Student: The target is a TerD domain-containing protein: MAGYSGRGYHLRNASLTQQIVCGLGWDTTFGQVDVDVSCVLMDKSGEVLETVFFGNLRSERRHSAVGAVVHTGDNLTGEGSGDDEQVILHMDQFGPSVYNIFFVINIYTRGVTFAQVANPYCRVVDASTGAELCRYRLNDAGQQNALVIARLARNPTGNFGFHALGVSSRGTIWKDTVPDLQRLVQTPTGQFLGSQMTLNFAGAPPSQGAAGNPQVSS

The starting binder is: GEEEREAFRREVEKKLERLIRKFKTFYEGEGLPFDTEEVRRVVFSEDIFSLLFARATDAAFDAVLKRLGYSPEQRFMLVNLLMSLLN

Predicted starting complex, target first:
């Protein structure tokens, strides 16, 4: 099978032992802002199997992902260098019912948008190779407060493919994004996810979104 | 050293009240008990605070909390909070 469409990295046959890291970082400002990264695991139909986030730091309570996902814990302020929060995926530990893996970002602090956060970014890294698969400067989301960063989805052979998305969503916590995630699951892959993607590395502005559409000011 | 430990204590005090508010709202909304005064007591107890200062693992926190008699529900919540204090 040919790889997934679009310009993202593929998690095909060599990915059984891969470690993927979704890193979230921002700087401290006057008026501390709480930004959260969450990893939502779904079955083929889009039903939530388990979510790893500040309130459930390790995927060990759901049947198909014991130990597969670990969250480094909440960071209320953005203090420190490098990623302030990380979600770590052990790709070889997902059971067959996990078909979709989403990374979502929410600003927990009410009334705050990405335009108001100092130097916020999100990146996804293949830790086994060191390759940065995508990076988003979250300020480019403007007046939004929630984003769907990326999706890993099984192809027909059962291997995961990576899809950089960068599309807006809603709410202050991952639960609020679920209707948007479910719509993405129902959209035929390849027709929407790979139409116009350009990966951004270290310091470059983001230039694409899901289905070939960057996060427009909407 | 004692100076480093005291600086770390101030760091934890700075973070704890906001983390308590967020976690209390979330866990009570999920139907899990959250006792704010007990959380404060645990965080600054000798055993737990020493583990925080040493940047212990989630498993180490769970083992101590289990020995102290906390229920699985209490340990789930406390470990998530303690790991967030270290982040």
């Amino acid at each position: 099978m040919a790889g997934y469409s679009g310009r993202g990295y593929h998690l095909r046959n060599a990915s059984l032992t891969q470690q993927i890291v979704c890193g979230l970082g921002w700087d401290t400002t006057f008026g501390q802002v709480d930004v959260d990264v969450s990893c939502v695991l779904m079955d083929k139909s889009g039903e939530v199997l388990e979510t790893v986030f500040f309130g459930n730091l390790r995927s060990e309570r759901r049947h198909s992902a014991v130990g597969a996902v670990v969250h480094t814990g909440d960071n209320l302020t953005g203090e420190g260098s490098g990623d302030d929060e990380q979600v770590i995926l052990h790709m070889d530990q997902f059971g067959p019912s996990v078909y979709n893996i989403f990374f979502v970002i929410n600003i927990y602090t009410r009334g705050v948008t990405f335009a108001q956060v100092a130097n916020p970014y999100c990146r996804v890294v293949d830790a086994s190779t060191g390759a940065e698969l995508c990076r988003y400067r979250l300020n480019d989301a403007g007046q939004q407060n929630a984003l769907v960063i990326a999706r890993l989805a099984r192809n027909p052979t059962g291997n995961f493919g990576f899809h950089a998305l960068g599309v807006s969503s809603r709410g202050t916590i991952w639960k609020d994004t679920v209707p948007d995630l479910q719509r993405l699951v129902q959209t035929p892959t390849g027709q929407f996810l790979g139409s116009q993607m350009t990966l951004n590395f270290a310091g470059a502005p983001p230039s694409q979104g899901a289905a070939g559409n960057p996060q427009v000011s909407s | 050293g004692e100076e480093e430990r005291e600086a770390f204590r101030r760091e934890v005090e700075k973070k704890l009240e906001r983390l308590i508010r967020k976690f209390k709202t979330f866990y009570e909304g999920e139907g899990l008990p959250f006792d704010t005064e007990e959380v404060r007591r645990v965080v600054f107890s000798e055993d737990i605070f020493s583990l925080l200062f040493a940047r212990a693992t989630d498993a180490a926190f769970d083992a101590v909390l289990k020995r102290l008699g906390y229920s699985p529900e209490q340990r789930f919540m406390l470990v998530n909070l303690l790991m967030s204090l270290l982040n």

All structures and binding changes here are computed predictions, not measurements.

Does the binder replacement S84N help, hurt, or make no difference?

Tutor: It is predicted to help greatly, and becomes the baseline. In binder helix 5, serine hydrogen-bonds to the backbone of target D74. Asparagine keeps that bond, adds one to the backbone of target F54, and rests against target L57. Its longer amide side chain probably reaches backbone groups that serine cannot.

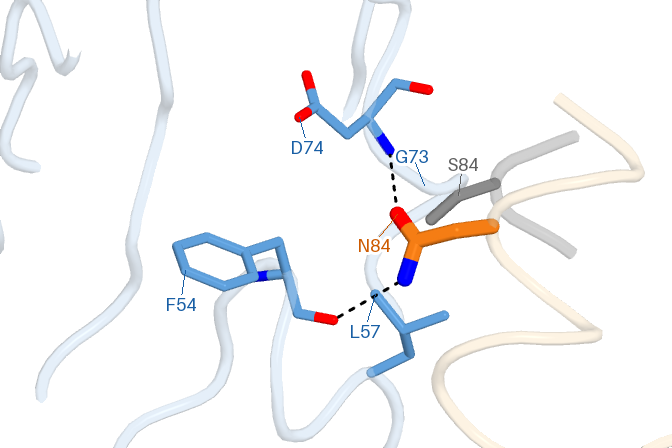
S84N with target F54, L57, G73 and D74, showing the old side chain in gray, the new in orange and the target in blue. The close-ups each come from a single predicted structure, whose polar contacts are dashed; the text follows the consensus of the predictions, so the two can differ.

Student: Would a variant with E3G, E11L and G29A bind more weakly than the baseline, or more strongly?

Tutor: More strongly, the prediction says, so all three carry forward. They lie in binder helix 1, where positions 3 and 11 have no stable target contact before or after. Alanine at 29 adds a methyl group that meets target I173, and it generally suits a helix better than glycine. That is a plausible explanation, but this round cannot separate the replacements.

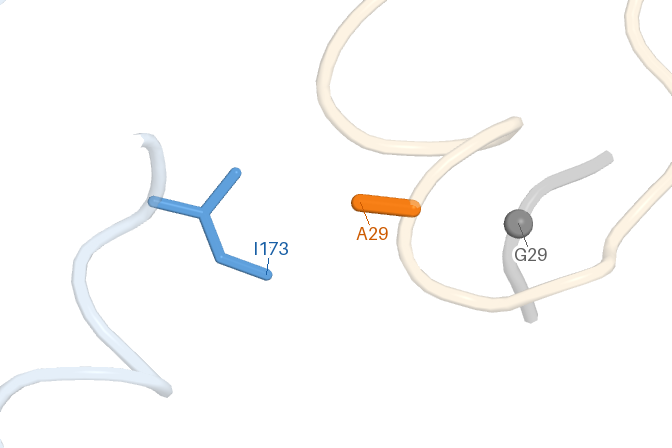
G29A beside target I173.

Student: Compared with the baseline, do R18I, F76T and N84W together improve binding?

Tutor: No, predicted binding declines sharply, and the baseline stays. Binder position 18 loses its salt bridge to target D34, and position 76 loses contact with target N56. Tryptophan at 84 lies against target H71 and G73, giving up the bond to the target's F54 backbone. Any of these losses could contribute.

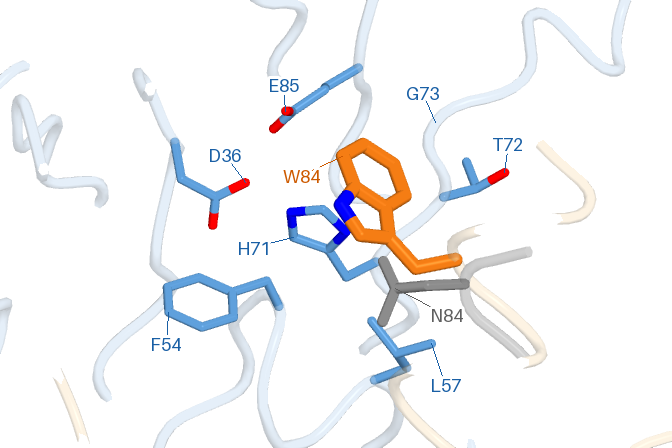
N84W among target residues including F54, L57, H71 and G73.

Student: How do you rate R18T, F26M and M83Q together?

Tutor: They hurt badly in the prediction and are dropped. Threonine loses the salt bridge to target D34. Methionine at binder position 26 still touches target F53, F54 and I173 but misses W174, and binder A29 also loses target I173. Position 83 only grazes target L57 either way. Lost charge pairing and a poorer hydrophobic fit may both matter.

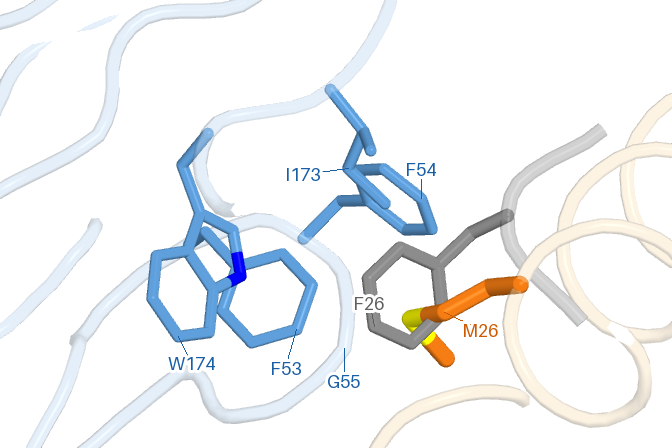
F26M with target F53, F54, G55, I173 and W174.

Student: Would T36S bind more weakly or more strongly?

Tutor: Probably neither: the predictions are roughly equal, so the baseline keeps threonine. This position in binder helix 2 makes no lasting target contact with either side chain, which fits the neutral result.

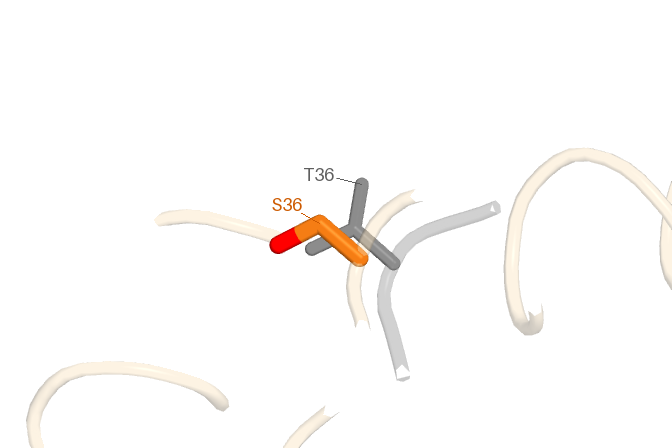
T36S, with no target residue near enough to draw.

Student: Does the N84L version improve on the baseline?

Tutor: No, predicted binding declines, and asparagine stays. Leucine touches target F54 and L57, but its side chain cannot hydrogen-bond to the F54 backbone. Since leucine and asparagine are similar in size, this suggests that the polar amide matters beyond the space it fills.

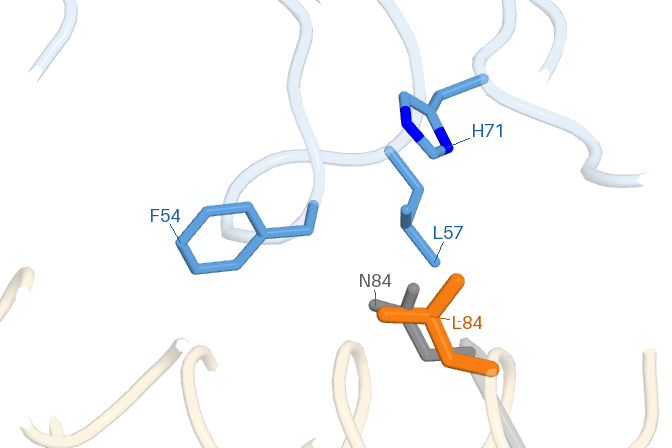
N84L with target F54, L57 and H71.

Student: Is F23M helpful, harmful or neutral?

Tutor: Harmful, by the prediction, so it is not kept. Phenylalanine in binder helix 1 covers target F54 and G55, while methionine retains only F54. Binder K15 picks up contacts with target D74 and L76, apparently without compensating. A flat ring may fit this loop better than a flexible chain.

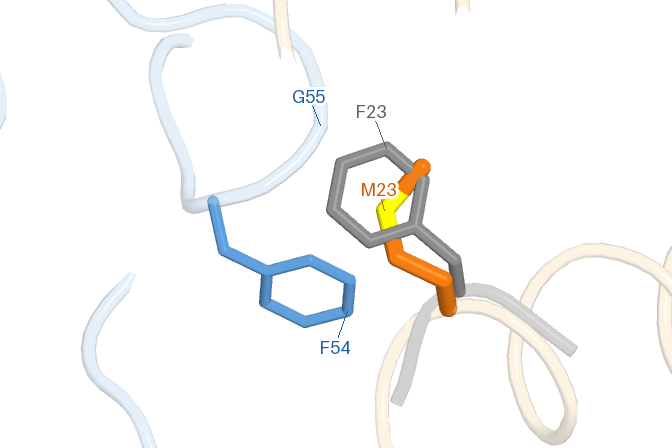
F23M beside target F54 and G55.

Student: Would F76Y make binding weaker or stronger?

Tutor: Weaker is the prediction, and the baseline stands. Phenylalanine in binder helix 5 rests on target N56. Tyrosine keeps that contact and adds a hydrogen bond to the same residue, so the contacts do not explain the decline. An extra hydrogen bond is not automatically a gain.

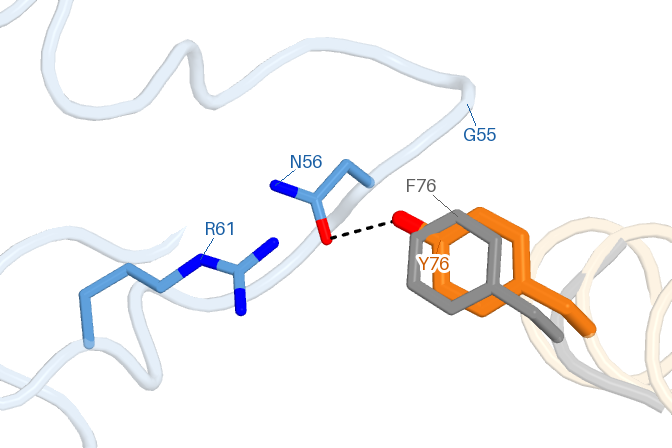
F76Y with target G55, N56 and R61.

Student: Does F76R improve binding over the baseline?

Tutor: No, modelled binding declines, so phenylalanine remains. Arginine finds no stable target contact and gives up the one with target N56. Binder R18 and K22 gain salt bridges to target D74, but that seems insufficient. Both single replacements at 76 point to a preference for the plain nonpolar ring.

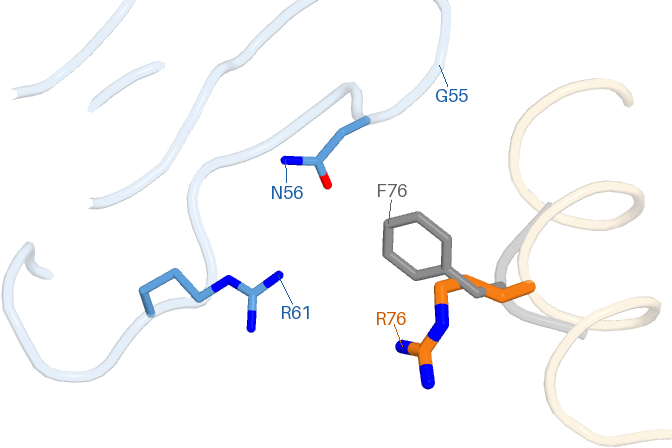
F76R with target G55, N56 and R61.

Student: Does L19A help, hurt, or leave things level?

Tutor: It helps predicted binding and joins the baseline. Neither leucine nor alanine at this helix 1 position holds a target contact, although elsewhere binder D58 gains a salt bridge to target R58. The smaller side chain may let the binder settle differently, but the local contacts offer no explanation.

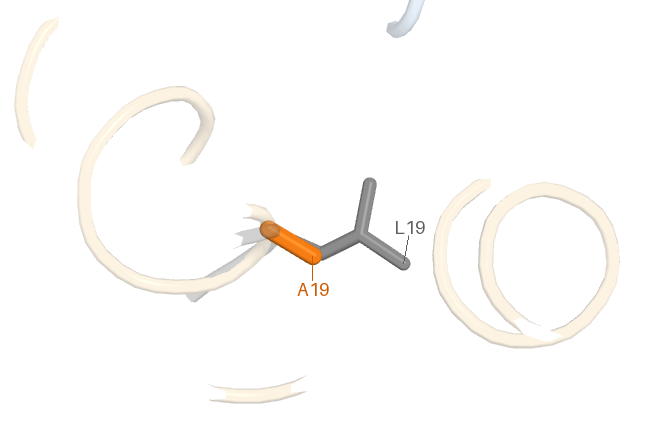
L19A, with no target residue close enough to show.

Student: Would a variant with R21Q, N80T and M83N bind more weakly or more strongly?

Tutor: Much more weakly, as modelled, and it is set aside. Glutamine loses binder R21's salt bridge to target D34. Threonine at 80 touches target G55 and L57 but lacks asparagine's hydrogen bonds to their backbones. Position 83 still only brushes target L57. Binder R18 also loses contacts with target W26, V35 and E85, so the damage may be spread across both helices.

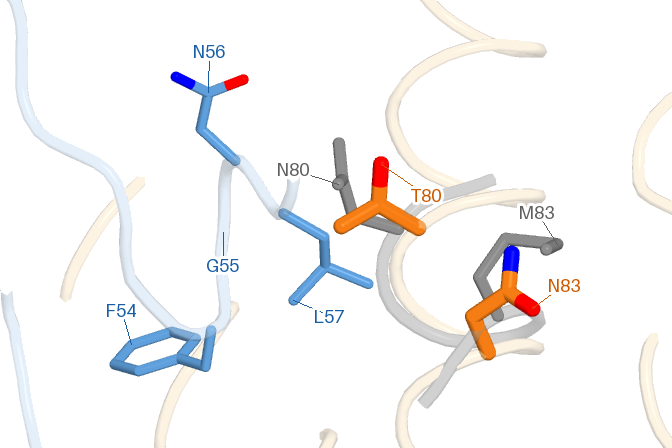
N80T and M83N with target F54, G55, N56 and L57.

Student: Compared with the baseline, is binding improved by E30L?

Tutor: No, it is predicted to decline, and glutamate stays. E30 in binder helix 1 forms a salt bridge with target K175. Leucine touches target F53, W174 and K175 but cannot pair with the charge, and binder R18 loses its bonds to the target's V33 and V35 backbones. The added hydrophobic contact seems a poor trade.

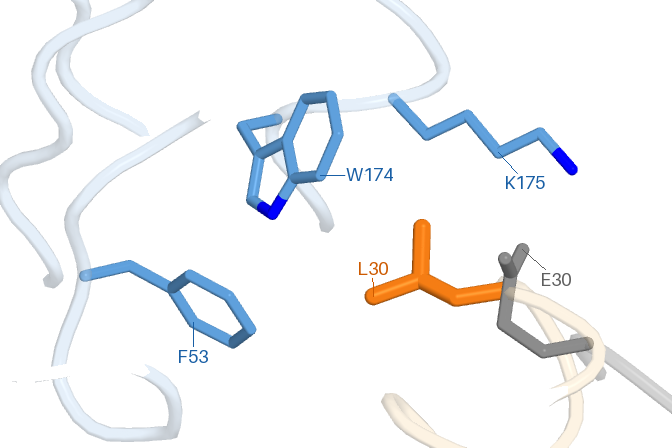
E30L with target F53, W174 and K175, the old binder overlaid on the new pose.

Student: How does F26L rate: helpful, harmful or neutral?

Tutor: Harmful in the prediction, so the baseline holds. Binder F26 spans target F53, F54, I173 and W174. Leucine keeps the two phenylalanines and gains a backbone hydrogen bond to target Y108, but no longer reaches I173 or W174. Binder R18 loses contacts too. This patch probably needs the breadth of an aromatic ring.

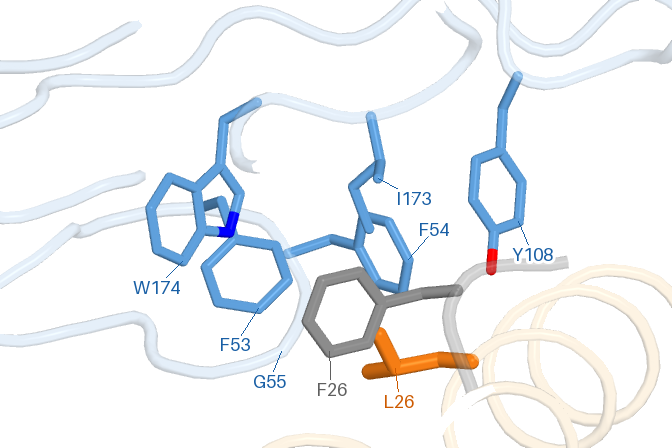
F26L with target F53, F54, G55, Y108, I173 and W174.

Student: Would F23Y, M83Q and N84L together weaken or strengthen binding?

Tutor: They are expected to weaken it, and none is kept. Tyrosine preserves the contacts with target F54 and G55 and adds a bond to the F54 backbone, while leucine at 84 loses its bond to that backbone. Position 83 remains marginal, and binder D58 loses its salt bridge to target R58. N84L was unfavorable alone, so this round cannot tell us whether tyrosine is harmful.

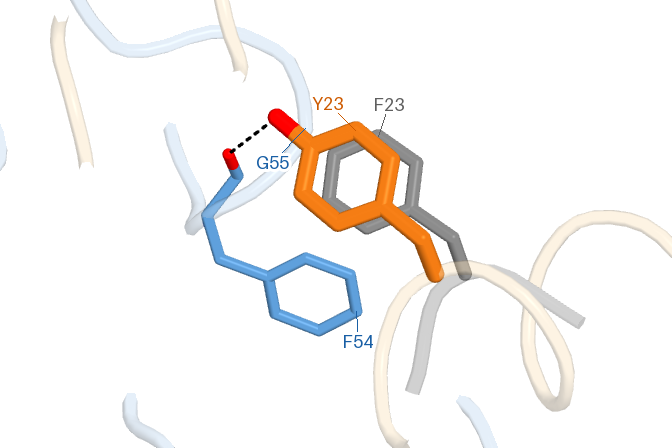
F23Y beside target F54 and G55.

Student: Does the version with R18I, R21N and D58W bind better than the baseline?

Tutor: No, computed binding falls, so the baseline is unchanged. There, binder R18 pairs with target D36 and E85 and bonds to the backbones of target V33 and V35. Isoleucine instead touches target L76. Asparagine at 21 trades the salt bridge with target D34 for a hydrogen bond to target Y108, and tryptophan leans on target R58 without pairing with its charge. The pose also shifts, which makes blame hard to assign, but the lost charges are a likely factor.

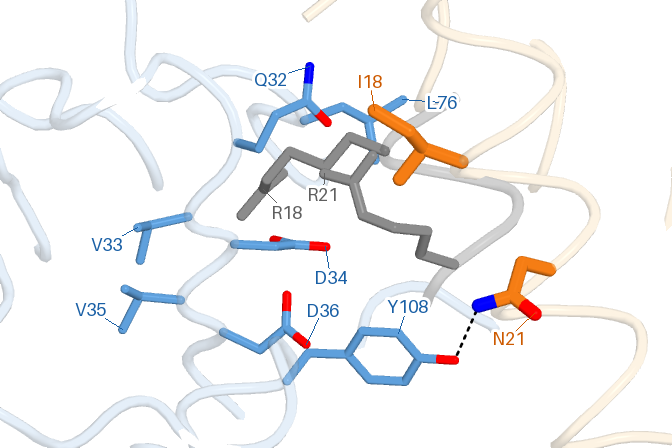
R18I and R21N with target residues including V33, D34, V35, D36, L76 and Y108.

Student: Do R21Y, F23V and T25R together help, hurt, or neither?

Tutor: They hurt predicted binding severely and are discarded. In the baseline, binder R21 pairs with target D34, binder F23 covers target F54 and G55, and binder T25 bonds to the backbone of target Y108. The variant cannot be placed reliably on the target, so its new contacts are unknown. Altering this much of helix 1's binding face may disrupt the fit.

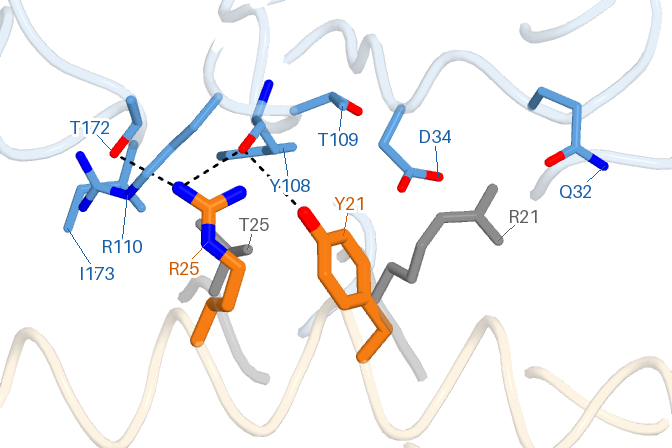
T25R and R21Y with target residues including D34, Y108, R110 and I173.

Student: Would R21K, E30D and N80T give weaker or stronger binding?

Tutor: Far weaker, according to the prediction, and they are not adopted. Lysine and aspartate preserve the salt bridges to target D34 and K175, respectively. Threonine again lacks the bonds to the target's G55 and L57 backbones, and binder F76 loses target N56. That casts suspicion on N80T, although no round tests it alone.

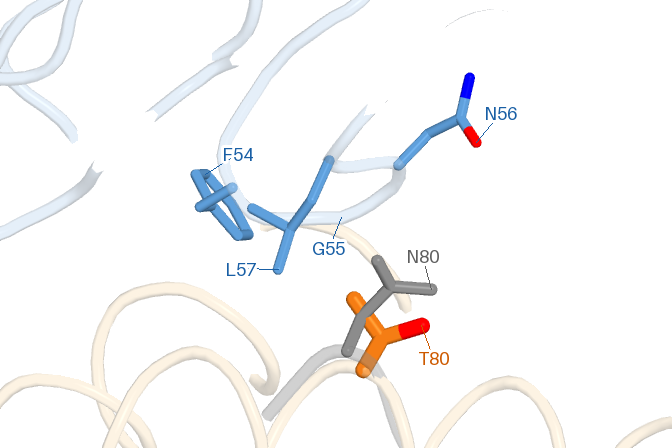
N80T with target F54, G55, N56 and L57.

Student: Which design comes out best overall?

Tutor: The one carrying E3G, E11L, L19A, G29A and S84N. It is predicted to bind far better than the start, and its interface is modelled with confidence.

Its sequence is: GEGEREAFRRLVEKKLERAIRKFKTFYEAEGLPFDTEEVRRVVFSEDIFSLLFARATDAAFDAVLKRLGYSPEQRFMLVNLLMNLLN

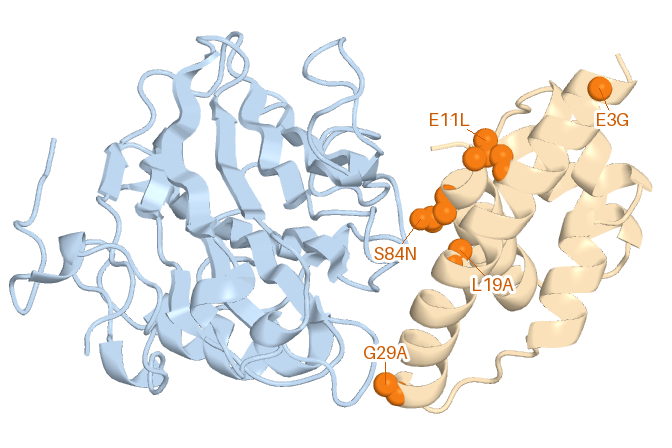
The final complex, with the target pale blue, the binder pale orange, and side chains that differ from the start as orange spheres.

Student: What does this target want from a binder?

Tutor: The predictions favor an interface carried by binder helices 1 and 5. On helix 1, they favor positive side chains at 18, 21 and 22, facing the target's acidic D34, D36 and E85. Phenylalanines at binder 23 and 26 cover the surface around target F53, F54, I173 and W174, with binder T25 and A29 alongside. Acidic binder E30 and D58 complement target K175 and R58.

On helix 5, they favor asparagines at 80 and 84, whose amides bond to the backbone of the target's F54 to L57 loop, and phenylalanine at 76 against target N56. Alanine is also preferred to leucine at binder 19, apparently indirectly. The case is clearest for binder positions 19, 23, 26, 30, 76 and 84, where single replacements isolate the effect; the rest relies on combined replacements or contacts alone.

The predictions argue against trading salt bridges or backbone hydrogen bonds for hydrophobic bulk, swapping the helix 1 interface rings for smaller or more flexible side chains, and putting a polar or charged group at binder position 76.